# Designing a nanobody against acylphosphatase, one mutation at a time

The target is an acylphosphatase from Actinomycetota, and the binder is a nanobody. Residues are numbered sequentially along each chain.

Target sequence: MLALHLTVSGRVQGVGFRWWAQNTARALGLAGRVRNLPDGRVEIIAQGEPDAVRRLLRFAIEAPTTTSRPGWVDDYDLSWPEPEPGKIGFYAG

Starting nanobody: QVQLQESGGGLVQAGGSLRLTCALSERPSRFLALGWFRQPPGKEREFVASLIVVVDVTHYTDSVKGRFTISRDNAENTLYLQMNSLKTEDTAVYYCAAAPLRASFRSESYDYWGQGTQVTVSS

Folding the sequences together gives this model.
Amino acid sequence: MLALHLTVSGRVQGVGFRWWAQNTARALGLAGRVRNLPDGRVEIIAQGEPDAVRRLLRFAIEAPTTTSRPGWVDDYDLSWPEPEPGKIGFYAG
Amino acid sequence: QVQLQESGGGLVQAGGSLRLTCALSERPSRFLALGWFRQPPGKEREFVASLIVVVDVTHYTDSVKGRFTISRDNAENTLYLQMNSLKTEDTAVYYCAAAPLRASFRSESYDYWGQGTQVTVSS
């Protein structure tokens, strides 16, 4: 079990980024959430199988995108928090 | 107690190449991010390149894209920066840096730093 905390800045709000993140994380079987932050950034918290978490991370930060990720990412903050047991599903919020 | 030491700098003519080496006291895979920064004369330290180790994703500042390549060798505990087609504006002290727990393009996310190696590109 691996957990990811990723915050991205750039053209990431109002462009479909949260929808992309939710669909991508669900297809990978990940639990967690994505939300818009008041400062214009987007926060992703995800956990699950290590390979799936690493795929989500790659898709979210790679340039150019291979997954039709909308907008663009200018910078990010990435860390590995402790996983939370019992989390199910991935939601936009 | 993480220690980083750069080497491979020197004087080179514009258009030439250098390969910088960063010896790490621990395995590259222990770190979330490894990076290279540079400080041109009279200017602040600036981002050059980074490697997100677990996913092998690299990023480069625009001025070096296509010319510089960041890489690592886990067996040798080494980070590299291959610098091709060097320009006079690449003249700087180059630093390697390591971040065990977080990553960004900003120097503040890097906890461990080498002492730097001088690269001088003459016209």

Every structure and every outcome here is computed by a prediction model; nothing has been measured at the bench.

## R102L

Problem: R102 sits in CDR3 of the starting design, which is the first running best. Can a greasy leucine replace this long, charged arginine?

Solution: No, R102L scores below the running best, which stays as it was. The arginine only grazes the target's L78, and the leucine does the same. The contacts therefore don't explain the drop, though losing the positive charge may matter.

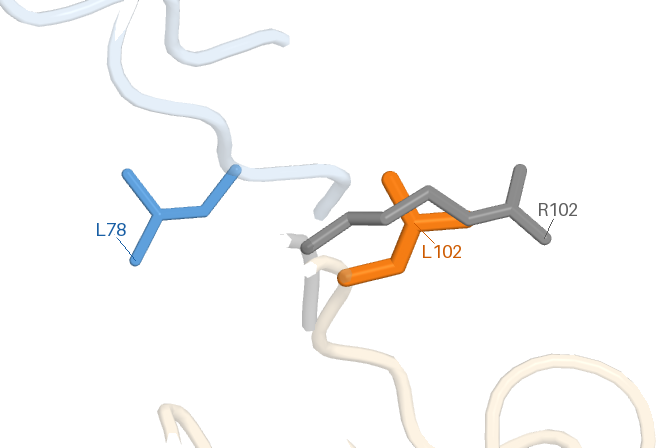
R102L beside the target's L78, with the old side chain in gray, the new one in orange and the target in blue. Each close-up shows one of several predicted models, with close polar atoms joined by dashes; the text counts only contacts that most of the models share.

## L101F/A103V/R106L

Problem: Three CDR3 positions change together: L101 gains an aromatic ring, A103 grows to valine, and R106 gives up its charge for leucine. Does a greasier loop help?

Solution: This design is predicted to bind more weakly, so it is set aside. R106 had formed salt bridges with the target's D75 and D77; L106 packs on D75 and bonds to it through its backbone, but has no charge to offer. V103 keeps the backbone pairing with the target's L78 but loses its packing there. F101 touches the target as lightly as L101 did. Elsewhere, V54 gains packing on W80 of the target, while H59 loses its hydrogen bond and packing at I61. The lost charge pairing is a likely cost, but the three mutations can't be separated.

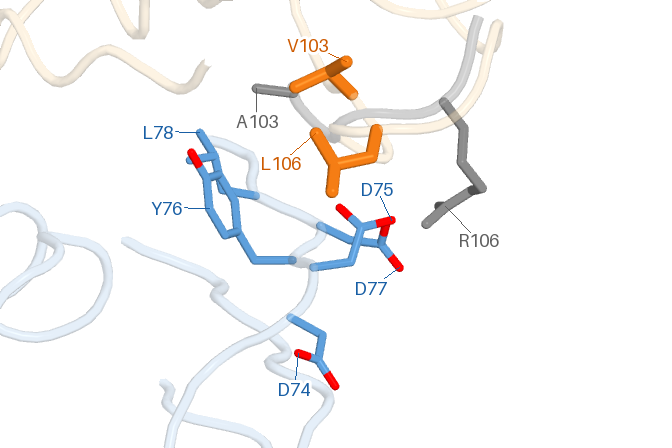
A103V and R106L near the target's D74, D75, Y76, D77 and L78.

## F105L

Problem: F105 is a large aromatic residue in CDR3. Is the ring needed, or will a smaller leucine do?

Solution: Leucine scores above phenylalanine, and F105L becomes the running best. Both residues pack on the target's D75 and Y76, and both make a backbone hydrogen bond to D75. The one recorded gain is next door, where R106 now also packs on D75. It seems this spot needs a greasy side chain but not an aromatic one.

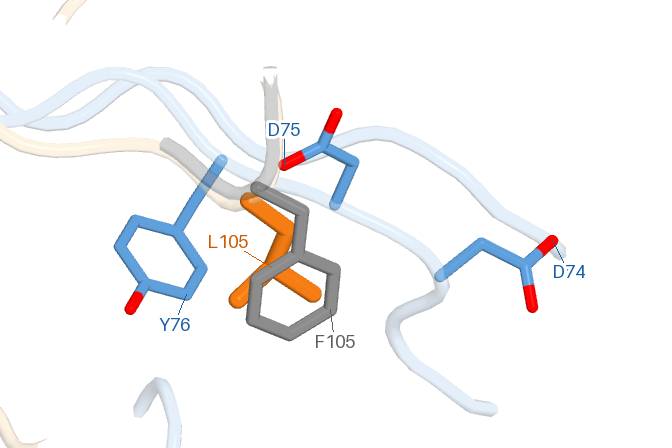
F105L against the target's D74, D75 and Y76.

## V55S/D56S/R102K

Problem: Two neighbors in CDR2, V55 and D56, both become small, polar serine, while R102 in CDR3 becomes lysine and keeps its positive charge. Can the binder tolerate this?

Solution: It is predicted to bind far more weakly, and the running best is unchanged. V55 had packed on the target's R54, L57 and R58, with a backbone hydrogen bond to R58. D56 and R102 made only glancing contacts. The model can't place the new design reliably, so its contacts can't be read. Losing the greasy valine is a plausible cause, but the trial doesn't isolate it.

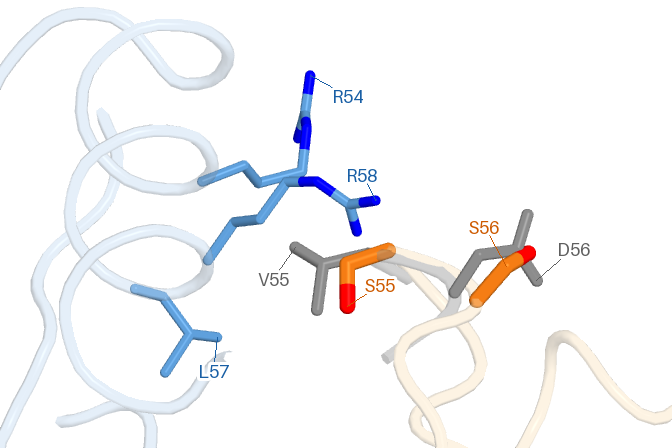
V55S and D56S, laid onto the earlier design's pose, near the target's R54, L57 and R58.

## L32V/A33N/A103G

Problem: In CDR1, L32 shrinks to valine and A33 becomes polar asparagine. In CDR3, A103 loses its side chain altogether as glycine. Is trimming two residues and adding one polar group a good trade?

Solution: The combination scores above the running best and replaces it. V32 still packs on the target's L78 but gives up W80, which V54 now covers. N33 forms a hydrogen bond to the target's Y76, where A33 had no steady contact. G103 keeps the backbone pairing with L78 without the packing. I52 also gains contact with L78, while H59 loses Y76. The new hydrogen bond may help, but three mutations share the credit.

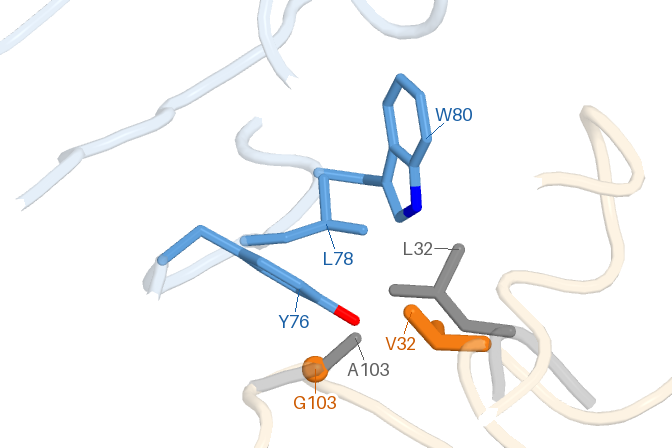
L32V and A103G around the target's Y76, L78 and W80.

## R106Y

Problem: Tyrosine is common in binding loops, being both aromatic and polar. Can it stand in for R106 in CDR3?

Solution: R106Y falls far below the running best and is not kept. Y106 still packs on the target's D75, but both salt bridges, to D75 and D77, are gone. S104 gains a hydrogen bond to the backbone of Y76, which doesn't make up for it. Tyrosine has no positive charge to pair with two acids, which probably accounts for much of the loss.

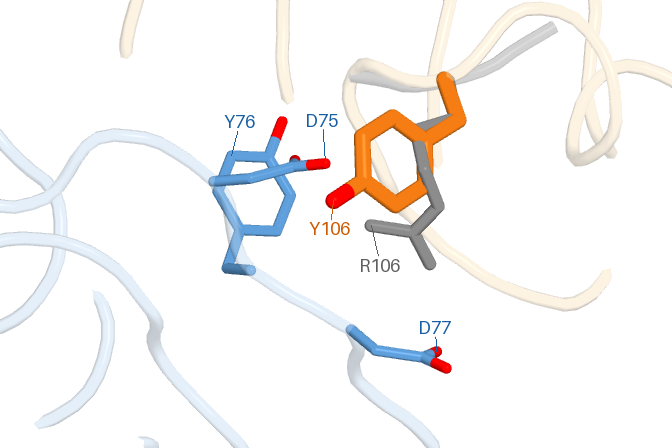
R106Y facing the target's D75, Y76 and D77.

## L101N

Problem: L101 sits in CDR3. Would a polar asparagine serve better than the leucine here?

Solution: It is predicted to bind more weakly, and the running best stands. Neither residue does more than graze the target: L101 brushes L78 and S79, and N101 adds W80. S104 gains packing on the target's D77, while V54 loses its packing on W80. The contacts give no clear reason, though swapping a greasy side chain for a polar one may cost something.

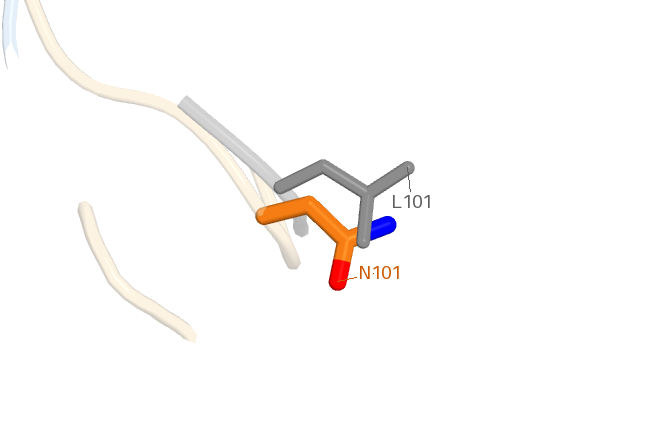
L101N, with no target residue close enough to be drawn.

## G103A

Problem: G103 arrived in CDR3 alongside two other mutations. What happens if alanine, only one methyl group larger, comes back on its own?

Solution: The design drops far below the running best, so glycine stays. A103 keeps the backbone pairing with the target's L78 and even packs on it. Around it, though, V32 and I52 lose their packing on L78, and N33 loses its hydrogen bond to Y76. H59 picks up Y76 and S104 picks up D77, without rescuing the score. The likely reading is that even a methyl group is too much here. This trial isolates the glycine and shows that, in this background, it matters.

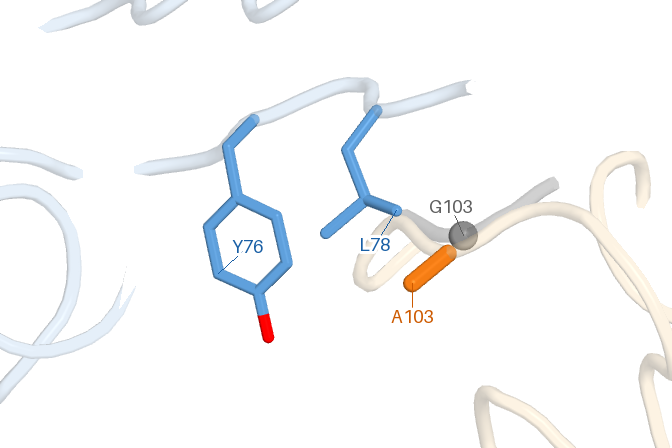
G103A beside the target's Y76 and L78.

## D56W/G103W/R106N

Problem: Tryptophan offers a large surface for packing. Here it replaces D56 in CDR2 and G103 in CDR3, while R106 becomes a neutral asparagine. Does the extra bulk pay?

Solution: This one is predicted to bind far more weakly, and the running best remains. The model finds no reliable placement, so the new contacts are unknown. At stake were G103's backbone pairing with the target's L78, R106's salt bridges with D75 and D77, and D56's light touch on R58. Bulk at 103 and lost charge at 106 are both plausible causes, but they can't be told apart here.

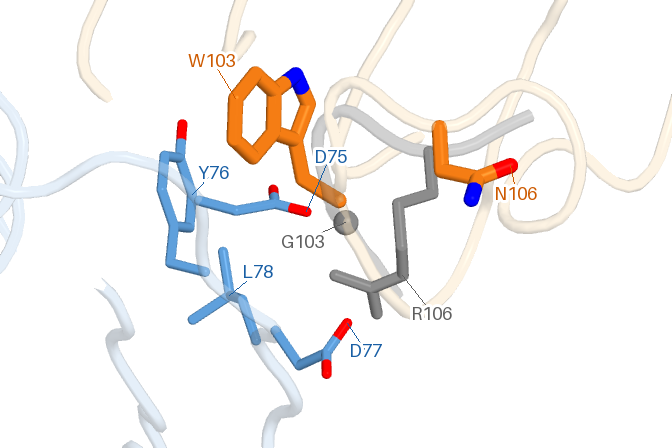
G103W and R106N near the target's D75, Y76, D77 and L78.

## L101D

Problem: What does a negative charge do at L101 in CDR3?

Solution: L101D scores below the running best and is dropped. D101 only brushes the target's S79 and W80, where L101 brushed L78 and S79. Other contacts shift: N33 loses its hydrogen bond to Y76 and V54 its packing on W80, while H59 gains Y76 and S104 gains D77. An acid may be poorly suited to a spot that leucine fills, although such light contacts are thin evidence.

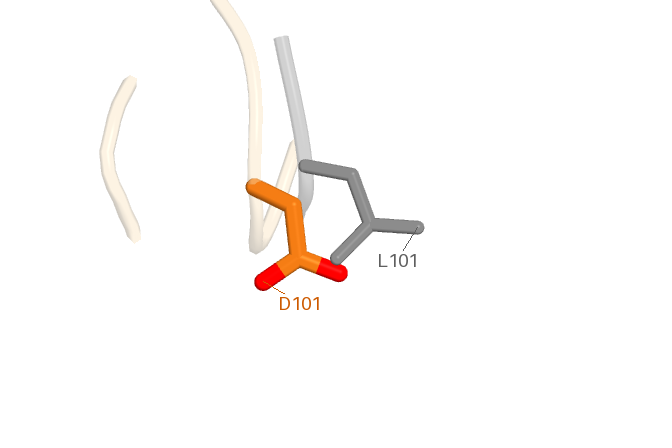
L101D, with no target residue close enough to be drawn.

## V54I

Problem: V54 lies in CDR2. Isoleucine is just as greasy and slightly larger. Does it fill the space better?

Solution: It doesn't; V54I is predicted to bind more weakly, and valine is retained. V54 packs on the target's R54 and W80, but I54 keeps only W80. R106 also loses its packing on D75. V57 gains E62 and H59 gains Y76, yet the balance is negative. The extra bulk may fit less well.

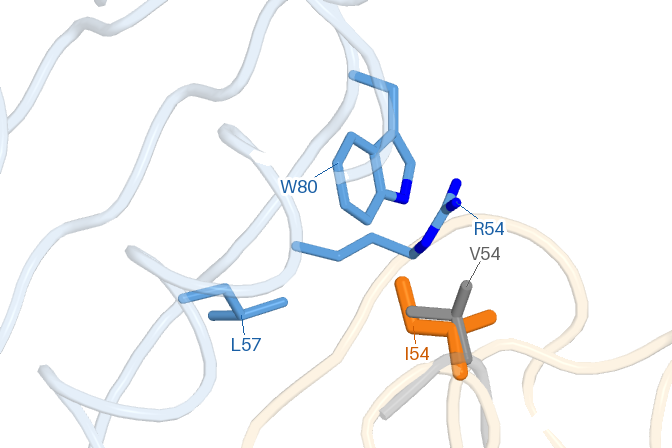
V54I against the target's R54, L57 and W80.

## R106K

Problem: Lysine carries the same positive charge as arginine. Is charge alone enough at position 106 in CDR3?

Solution: Not quite: R106K scores below the running best, which holds. K106 keeps a salt bridge with the target's D75 but loses the one with D77, along with the packing on D75. Arginine's larger charged group may be better suited to engaging two acids at once.

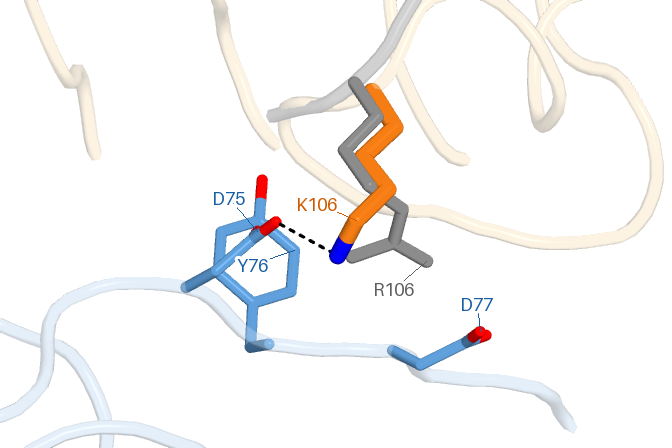
R106K facing the target's D75, Y76 and D77.

## S50Q/L101Y/R102K

Problem: S50 in CDR2 becomes the longer glutamine, while in CDR3 L101 becomes tyrosine and R102 becomes lysine. Do longer polar groups add anything?

Solution: The design comes out level with the running best, so it isn't carried forward. Q50 gains a hydrogen bond to the target's Y76 and packs on it, where S50 only grazed it. Y101 and K102 still touch the target lightly. S104 gains packing on D77, but I52 loses L78 and V57 loses I61. Gains and losses may cancel, and the separate effects are hidden.

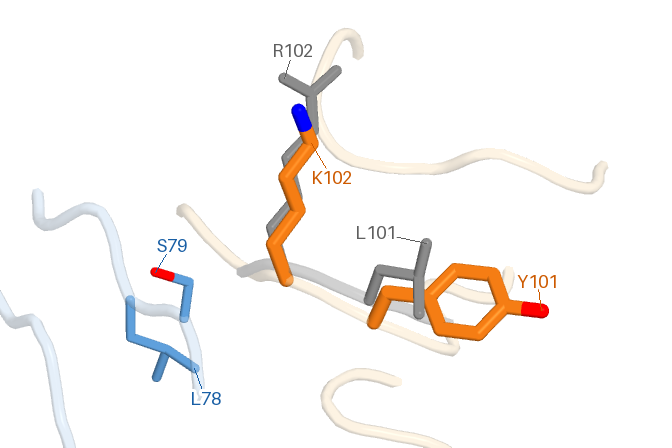
L101Y and R102K near the target's L78 and S79.

## R102M

Problem: Methionine is long and flexible like arginine, but uncharged. Is length what counts at R102 in CDR3?

Solution: Apparently not, as R102M is predicted to bind more weakly and the running best is kept. M102 grazes the target's L78 and S79, slightly more than the arginine did, and S104 gains packing on D77. The contacts don't explain the loss. As with leucine here, the missing positive charge is a possible reason.

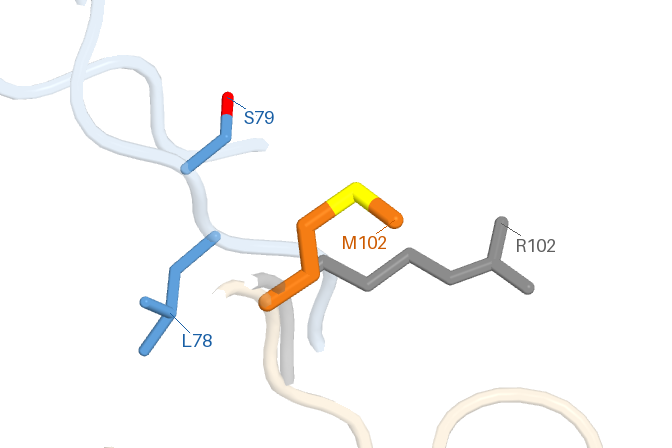
R102M beside the target's L78 and S79.

## G103D

Problem: Can G103 in CDR3 accept a side chain if it is polar and charged?

Solution: G103D falls far below the running best, and glycine keeps its place. The glycine pairs backbone to backbone with the target's L78; with aspartate, the model no longer offers a trustworthy pose. Size is a likely problem, since even alanine fares badly here, and a negative charge near the target's acids may add to it.

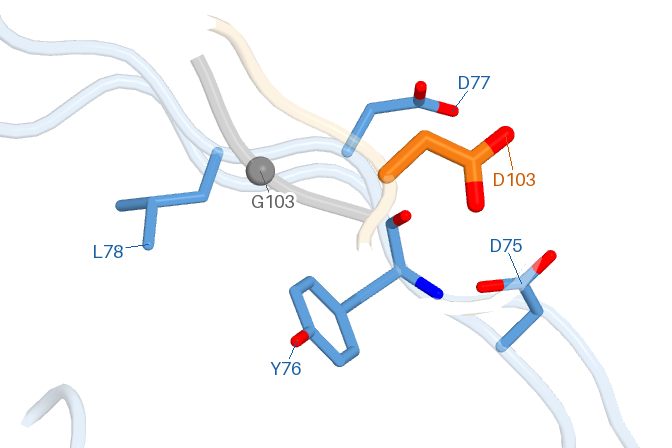
G103D, laid onto the earlier design's pose, near the target's D75, Y76, D77 and L78.

## V32L/V54I/L105R

Problem: V32 in CDR1 returns to leucine, V54 in CDR2 becomes isoleucine, and L105 in CDR3 becomes arginine. Could another positive charge exploit the target's acidic strand?

Solution: The result is far below the running best, which is unchanged. L32 regains the target's W80 while keeping L78, and I54 holds both R54 and W80. R105 keeps its backbone bond to D75 and adds a side-chain hydrogen bond to the backbone of D74, but loses its packing on Y76. N33 also gives up its bond to Y76, while H59 gains one. Replacing a greasy contact with a charged group may be costly, though no single mutation can be blamed.

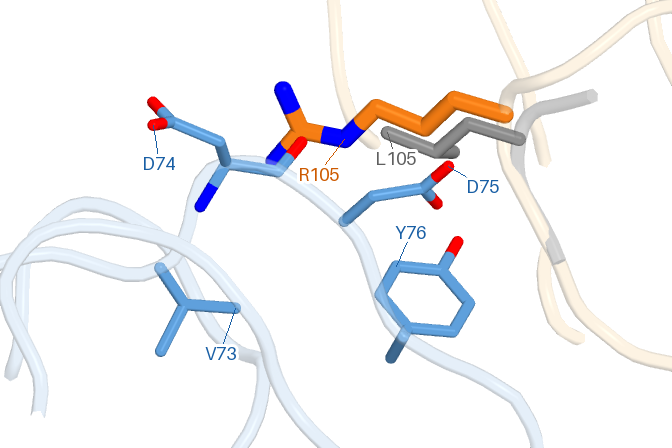
L105R among the target's V73, D74, D75 and Y76.

## V55D

Problem: V55 in CDR2 lies near basic residues of the target. Would an aspartate, with its opposite charge, beat the valine?

Solution: V55D scores below the running best, so valine stays. The expected salt bridge with the target's R58 does form, and the backbone hydrogen bond to R58 survives. What goes is the packing on L57 and R58. V32 gains W80, which is not enough. Here the greasy contact seems worth more than the added charge pair.

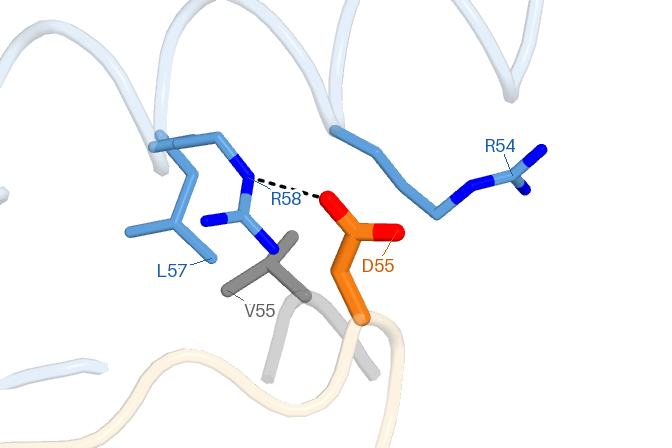
V55D against the target's R54, L57 and R58.

## I52A

Problem: I52 is a sizeable greasy residue in CDR2. What happens when it is cut back to alanine?

Solution: I52A is predicted to bind more tightly and becomes the new running best. That is surprising from the contacts: I52 packs on the target's I61, Y76 and L78, while A52 only skims I61 and Y76. The contacts don't explain the gain. Perhaps the smaller side chain relieves some crowding, but that is a guess.

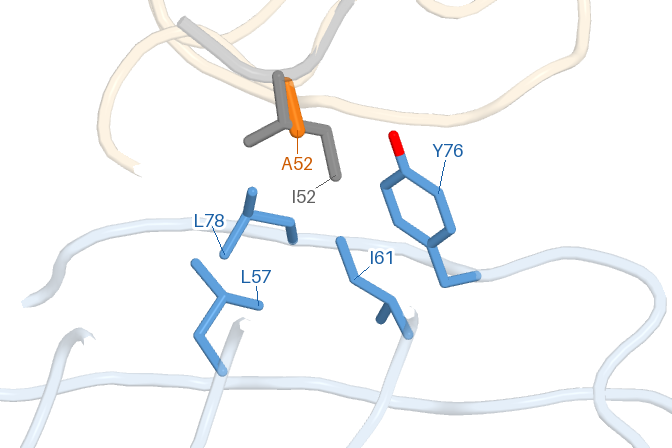
I52A near the target's L57, I61, Y76 and L78.

## P28I/L101R/G103A

Problem: P28 in CDR1 becomes isoleucine, while in CDR3 L101 becomes arginine and G103 becomes alanine. How does this set fare on the trimmed CDR2?

Solution: It is predicted to bind far more weakly and is rejected. Position 28 has no steady contact before or after, and R101 only grazes the target. A103 packs on the target's Y76 and L78 and keeps its backbone pairing, but V32 loses L78, N33 loses its bond to Y76, and V54 loses W80. S104 gains only D77. The alanine is a strong suspect, given how it fared alone, but the three mutations were not separated.

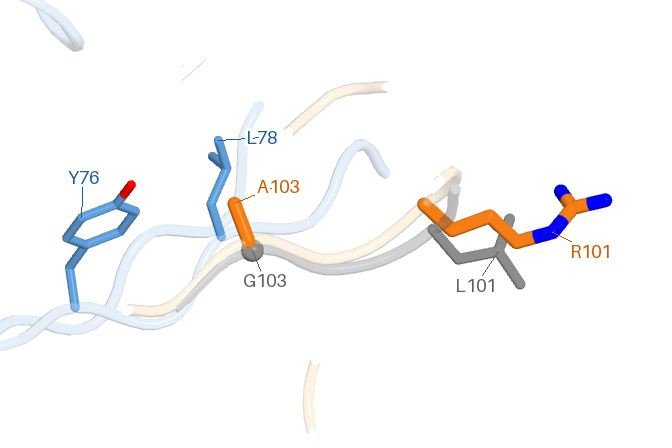
G103A and L101R near the target's Y76 and L78.

## The best design

The overall best is the I52A design, which carries L32V/A33N/I52A/A103G/F105L relative to the start and scores far above it.

Final nanobody: QVQLQESGGGLVQAGGSLRLTCALSERPSRFVNLGWFRQPPGKEREFVASLAVVVDVTHYTDSVKGRFTISRDNAENTLYLQMNSLKTEDTAVYYCAAAPLRGSLRSESYDYWGQGTQVTVSS

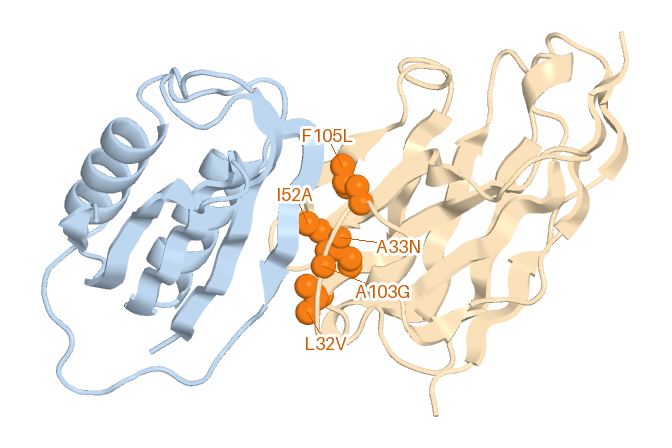
The whole final complex, with the target in pale blue, the binder in pale orange and the mutated side chains as orange spheres.

## What this target wants from a binder

The predictions favor a binder that meets two neighboring surfaces: a helix with R54, L57, R58 and I61, and a strand running from D74 to S79, with W80 just beyond.

On the strand, CDR3 does most of the work. Position 106 favors arginine, which pairs with both D75 and D77; lysine keeps part of that, and tyrosine does much worse. Position 103 favors glycine, which pairs through its backbone with L78, and every larger residue tried in its place fares far worse, alone or in combination. Position 105 favors leucine over phenylalanine, and arginine appears only in a poor combination. Leucine at 101 beats asparagine and aspartate, while tyrosine there is level only as part of a set. Arginine at 102 beats leucine and methionine, for reasons the contacts leave open.

On the helix, CDR2 favors modest greasy residues: valine at 54 rather than isoleucine, and valine at 55 rather than aspartate. V57 and H59 add contacts around R58 and I61, but were never mutated. Alanine at 52 is favored over isoleucine, a reminder that more contact isn't always better.

In CDR1, V32 and N33 reach L78, W80 and Y76, but they arrived together with G103, so their own value is unproven.

What the predictions advise against is a side chain at 103, loss of the positive charge at 106, and polar or charged replacements for the greasy contact at 55.